Fitting an antibody to a CS domain from Cladocopium goreaui

A tryptophan sits near the start of a beta strand in our target, a CS domain-containing protein from Cladocopium goreaui. Around it lie hydrophobic side chains, several acidic ones and a lysine on a short helix. We began with an antibody Fv modelled against this surface.

The target sequence: MRTEVFVPITDDVQAKDVTVDIRRSHLSVRVKDQLPLEGQLWKDIRADESGWLIDKEANQRCIIVTLIKRDAGRL

The starting heavy and light chains: VH: QVQLQQSGAELMKPGASVKISCKATGYTFRSFEMEWVKQRPGHGLEWIGEIIPRSGNTNYNEKFKGKATFTADTSSNTAYMQLSSLTSEDSAVYYCARNLQGGVGGFDYWGQGTSVTVSS VL: DIKMTQSPSSMYASLGERVTITCKASQDIEGFLSWFQQKPGKSPKTLIYRTKNLADGVPSRFSGSGSGQDYSLTISSLEYEDMGIYYCLQTIKKPPTFGSGTKLEIK

Every structure here was computed, and every verdict on binding came from scoring those models, with nothing measured. Numbering runs sequentially along each chain. Antibody residues are labelled heavy or light, and the others belong to the target. At each step, a script made swaps in the incumbent, the best design up to that point.

The first step was heavy R30W + heavy V104Y + light F32Y + light I92D. Heavy R30, in CDR-H1, formed a salt bridge with target E4 while lying against the like-charged R2. Heavy V104 touched A15, and both light residues leaned on K16. The variant scored far below the incumbent. Its placement on the target was too uncertain to read contacts from, and no single swap could be blamed.

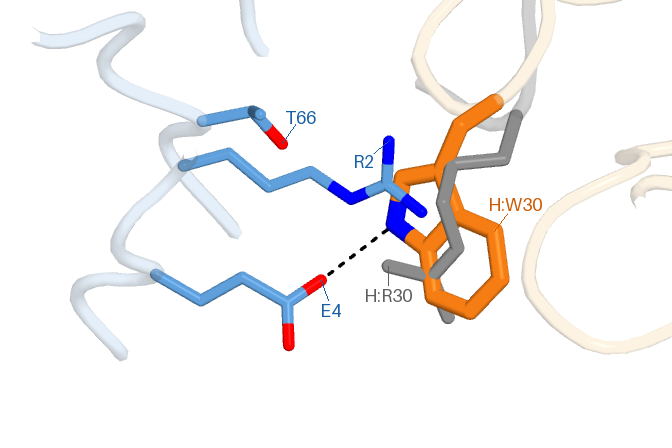
Heavy R30W is shown near target R2, E4 and T66, with the old side chain gray, the new one orange and target residues blue. In every panel, a dashed line is a polar contact in that particular model; only those that persist from model to model count as bonds in the text.

Step two, heavy R30F + heavy I52V, changed the same arginine and a CDR-H2 isoleucine that rested on L53 and D55. Predicted affinity decreased. The phenylalanine kept contact with R2 but could not pair with E4, and the shorter valine reached only L53. Heavy F32 gained S50, while heavy G102 lost its backbone hydrogen bond to W52. Those losses plausibly outweighed the relief of removing a positive charge beside R2.

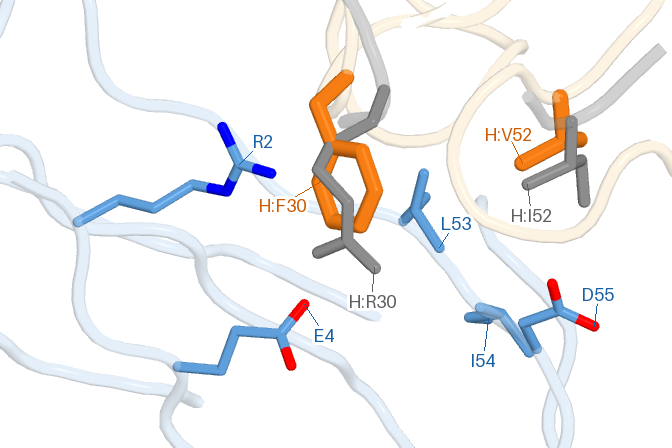
Heavy R30F + heavy I52V are shown with target R2, E4, L53, I54 and D55.

Next came heavy R30H + heavy F32H + heavy R54N + heavy G102V. Besides heavy R30's bridge, this involved heavy F32's contact with G51 and heavy G102's bond to W52. Heavy R54, in CDR-H2, bridged to E4 and E57 and lay across L53 and I64. The result fell far below the incumbent, with no dependable model of the complex. Removing both arginines from an acidic patch was one possible cause.

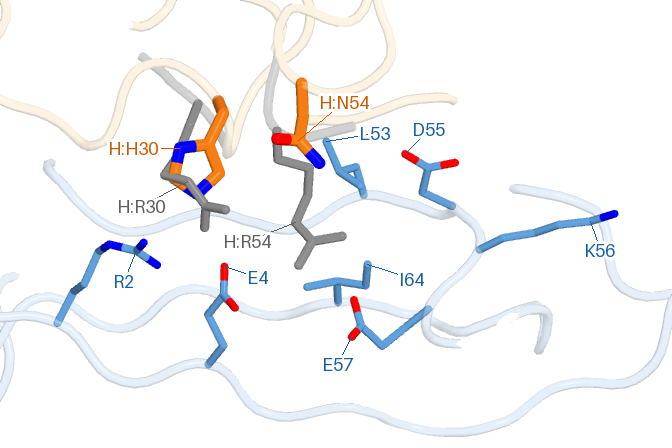
Heavy R54N and heavy R30H appear among target R2, E4, L53, E57 and I64.

Step four combined heavy T28V + heavy R30P + heavy R54G + light F32L. Heavy T28 hydrogen-bonded to the E49 backbone and touched I68, the arginines held their salt bridges, and light F32 met K16. Predicted affinity decreased sharply, and the docking became unreliable. Valine has no hydroxyl, and neither proline nor glycine carries a charge, so several polar links were probably lost together.

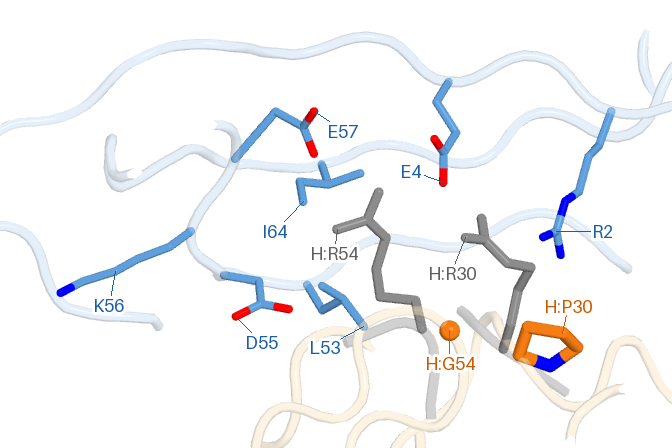
Heavy R54G and heavy R30P are drawn near target R2, E4, E57 and I64.

In step five, heavy F32H + heavy I52K + heavy R54V + light F32Q replaced residues that touched G51, L53 and D55, the acidic patch, and K16, respectively. This scored far below the incumbent, again without a trustworthy complex. Three hydrophobic side chains had become polar and an arginine neutral, and their effects could not be separated.

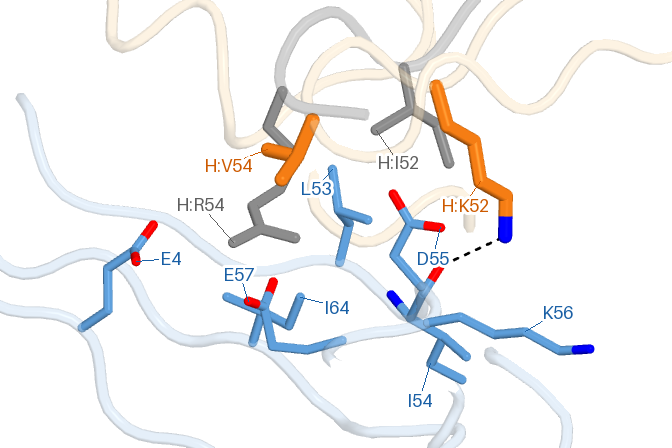
Heavy R54V and heavy I52K are shown beside target E4, L53, D55 and E57.

Step six was a single swap, heavy G102Y, at the CDR-H3 glycine whose backbone bonded to that of W52. Predicted affinity decreased. The models gave no clear binding arrangement. Glycine can approach a strand closely and adopt backbone angles that other residues resist, so a side chain here may have disturbed the pairing.

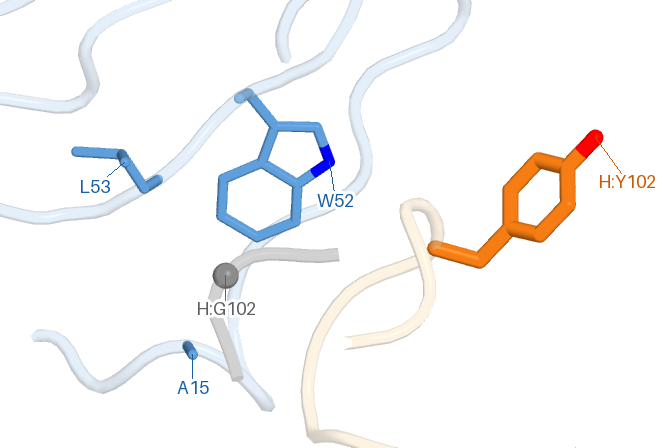
Heavy G102Y, laid onto the earlier design's pose, is shown with target A15, W52 and L53.

Heavy F32Y, step seven, added a hydroxyl to the ring that lay over G51. It scored about level with the incumbent, which stayed in place. The tyrosine only brushed S50 and L53, and heavy T28 lost contact with I68. The hydroxyl apparently found no useful partner.

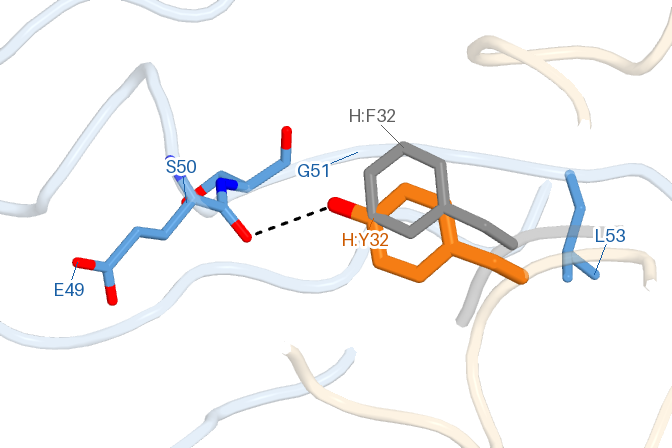
Heavy F32Y is drawn with target E49, S50, G51 and L53.

Step eight brought heavy R54Q + heavy N57L + heavy G102L + heavy V104D. These positions had supplied the bridges to E4 and E57, a hydrogen bond to D55, the backbone bond to W52 and the contact with A15. There was a large decrease in predicted affinity, and no position on the target could be trusted. Lost polar partners, a constrained loop or a new charge beside A15 could each have contributed.

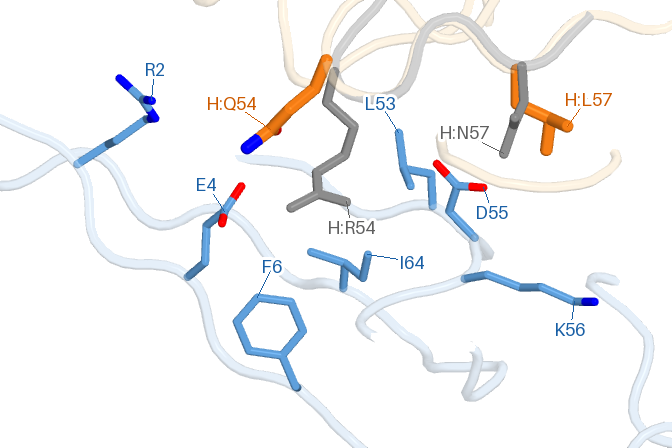
Heavy R54Q and heavy N57L, laid onto the earlier design's pose, appear near target E4, L53, D55 and I64.

Step nine, heavy I52T + heavy R54N, stayed within CDR-H2, at two residues that shared L53 and between them reached D55, I64, E4 and E57. The pair scored far below the incumbent and left the complex unresolved. Shorter, neutral polar side chains would be expected to cover L53 poorly and leave the glutamates without this partner.

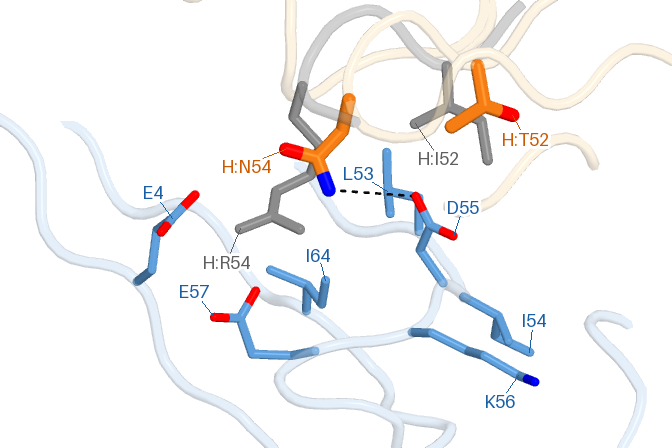
Heavy R54N + heavy I52T are shown with target E4, L53, D55, E57 and I64.

Step ten tested heavy G102L alone, at the glycine paired with W52. Predicted affinity decreased steeply, with no credible docking. Leucine fared worse than the larger tyrosine had, so size alone did not explain the penalty. Both results suggested that the loop depended on glycine's close approach or flexibility.

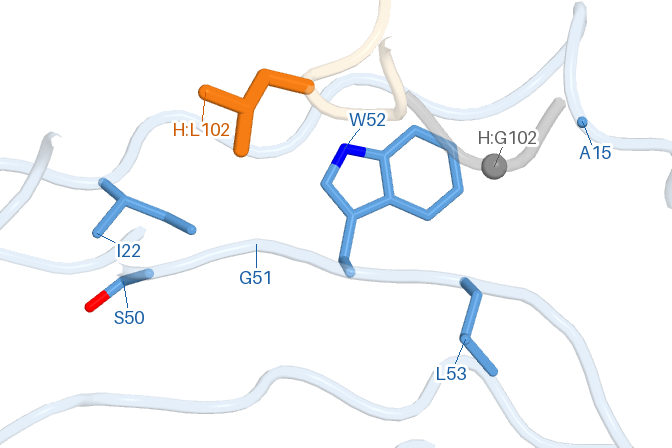
Heavy G102L, laid onto the earlier design's pose, is drawn near target A15, G51, W52 and L53.

Step eleven was heavy F32W + heavy R54Q + heavy V104I + light E30S. The heavy residues had touched G51, the acidic patch and A15, and light E30, in CDR-L1, formed a salt bridge with K16. The variant landed far below the incumbent, its contacts too uncertain to interpret. Every variant lacking heavy R54 had now dropped heavily, which suggested that it mattered, although it had never been changed alone.

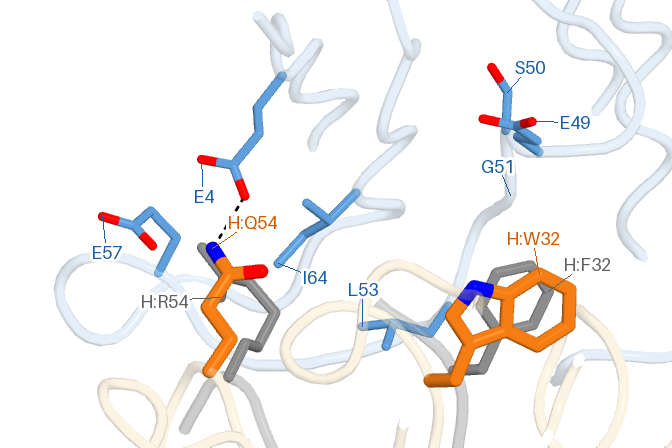
Heavy R54Q and heavy F32W are shown near target E4, G51, L53 and E57.

In step twelve, light I92V trimmed one carbon from a CDR-L3 residue resting against K16. Predicted affinity increased, and this became the incumbent. The valine still touched K16, so the contacts did not explain the gain. It may simply have fitted more comfortably along the lysine's hydrocarbon stem.

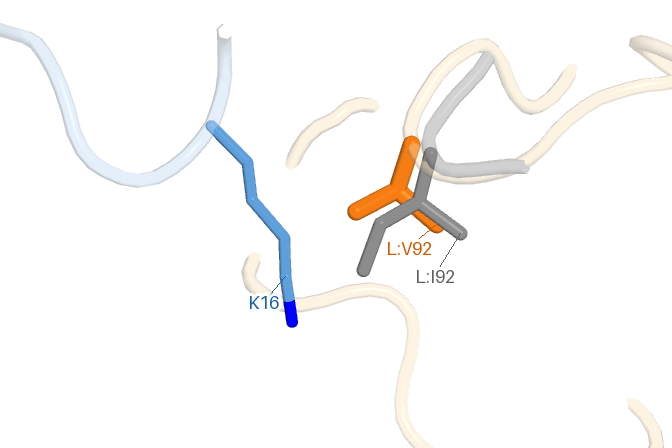
Light I92V is shown beside target K16.

Building on that valine, step thirteen made heavy L100K + heavy N-for-Q at the next position, Q101N, both in CDR-H3. The leucine had no consistent target contact, and the glutamine lay against W52. The pair scored above the incumbent and was carried forward. The lysine hydrogen-bonded to the D48 backbone, the asparagine just grazed W52, and heavy E33 came against L53. A new polar anchor was a plausible reason, though the swaps were not tested separately.

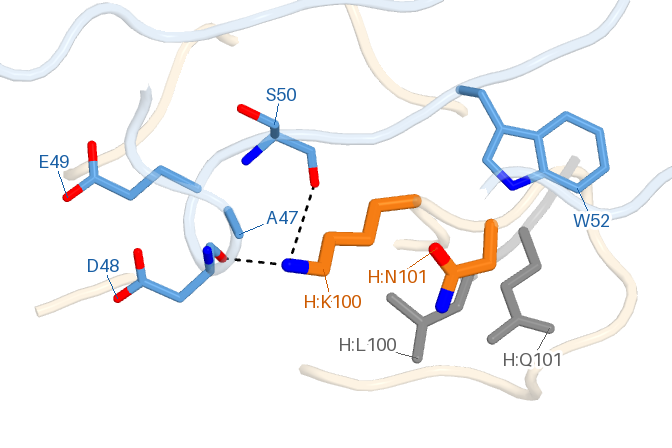
Heavy L100K + heavy Q101N are drawn with target A47, D48, E49, S50 and W52.

Step fourteen tried heavy S31R + light V92Y, where the serine touched T66 and the valine K16. Predicted affinity decreased greatly, so neither was kept. The new arginine bridged to E4 but sat close to R2, and the tyrosine still met K16. Heavy V104 gained W52, yet heavy R30 lost its packing against R2, and the bridges from heavy R54 to E4 and light E30 to K16 disappeared. The larger side chains may have displaced established partners.

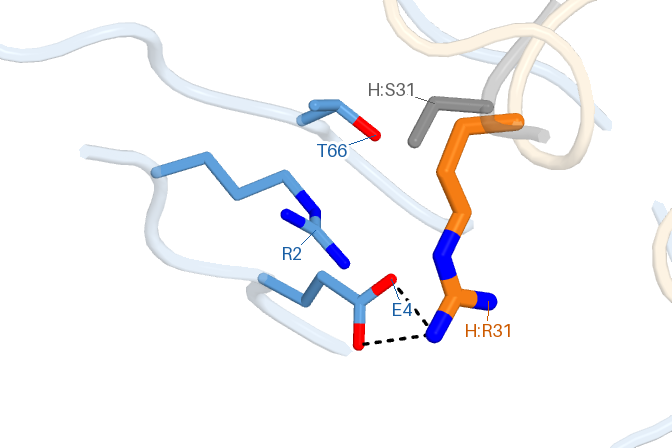
Heavy S31R is shown with target R2, E4 and T66.

Step fifteen was heavy E33Y + heavy F107M + light G31N + light K93N. Only the glutamate, in CDR-H1, had a regular target contact, with L53. This design scored above the incumbent and replaced it, with all four swaps retained. The tyrosine lay against L53 and hydrogen-bonded to the I54 backbone. Light N93 skimmed K16, while heavy M107 and light N31 made no lasting contact.

Elsewhere, heavy F32 gained T66 and heavy V104 gained W52, although heavy R54 lost its bridge to E4 and light D56 came near the like-charged D48. An aromatic ring suits a leucine neighbour better than a carboxylate does, making the tyrosine a likely contributor, but its share was not isolated.

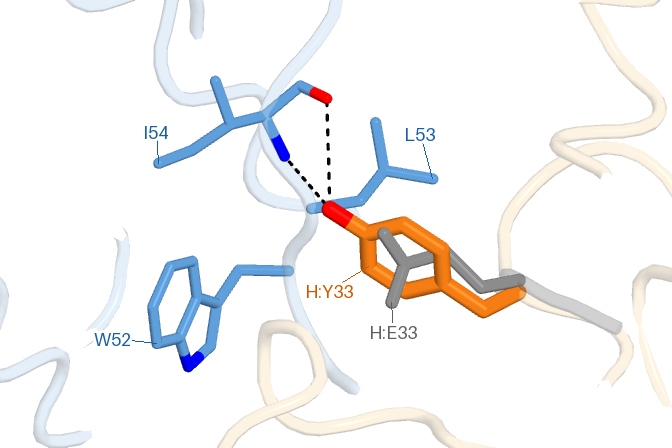
Heavy E33Y is drawn with target W52, L53 and I54.

Step sixteen applied heavy T28N + heavy K100Y + heavy N101Q + light T51S. By then heavy T28 touched R2, and heavy K100 bonded to the S50 backbone and paired its own backbone with W52. Heavy N101 lightly met G51 and W52, and light T51 had no stable contact. The variant scored far below the incumbent and was set aside. Heavy Y100 held no contact, heavy N28 only brushed R2, T66 and I68, and heavy Q101 grazed W52. Heavy F32 also lost S50 and T66, and heavy V104 lost W52. Losing the lysine's bonds may have loosened the neighbouring loops.

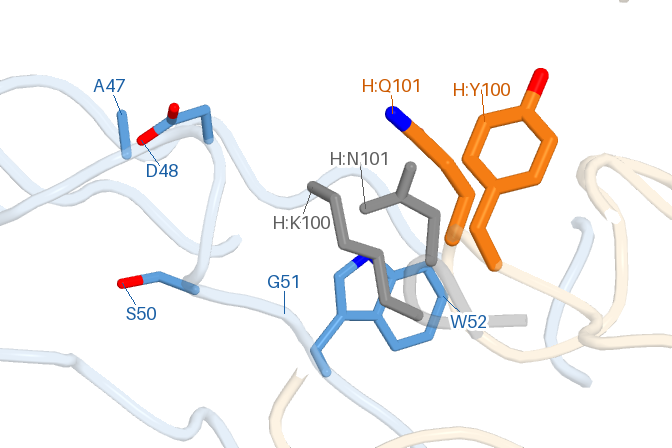
Heavy K100Y and heavy N101Q appear with target A47, D48, S50, G51 and W52.

The best design overall came from step fifteen. It carried heavy E33Y + heavy L100K + heavy Q101N + heavy F107M + light G31N + light I92V + light K93N, and scored far above the start with a confidently predicted interface.

Its sequences: VH: QVQLQQSGAELMKPGASVKISCKATGYTFRSFYMEWVKQRPGHGLEWIGEIIPRSGNTNYNEKFKGKATFTADTSSNTAYMQLSSLTSEDSAVYYCARNKNGGVGGMDYWGQGTSVTVSS VL: DIKMTQSPSSMYASLGERVTITCKASQDIENFLSWFQQKPGKSPKTLIYRTKNLADGVPSRFSGSGSGQDYSLTISSLEYEDMGIYYCLQTVNKPPTFGSGTKLEIK

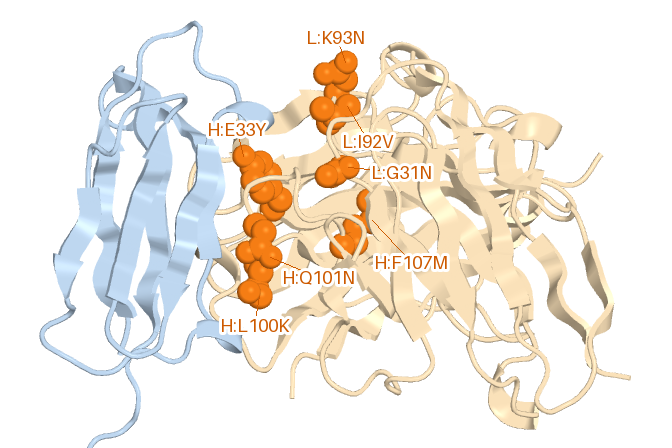
The whole final complex is shown with the target pale blue, the binder pale orange and side chains that differ from the start as orange spheres.

So what did this target want? The predictions favored close contact with the backbone from S50 to I54, through glycine at heavy 102, lysine at heavy 100 and tyrosine at heavy 33, though the latter two arrived with other swaps. They favored hydrophobic cover from heavy I52 over L53 and heavy V104 against A15, K16 and W52, with an aromatic ring at heavy 32 near G51.

On the acidic side, the favored design kept heavy R30 paired with E4 and heavy R54 with D55 and E57, while heavy S55 and heavy N57 hydrogen-bonded to D55. Around K16, it offered a negative charge at light 30, a ring at light 32 and a small valine at light 92.

The clearest thing to avoid was a bulky side chain at heavy 102. With less certainty, because these swaps came in groups, the predictions also argued against removing either arginine or the heavy 100 lysine, and against enlarging heavy 31 and light 92 together.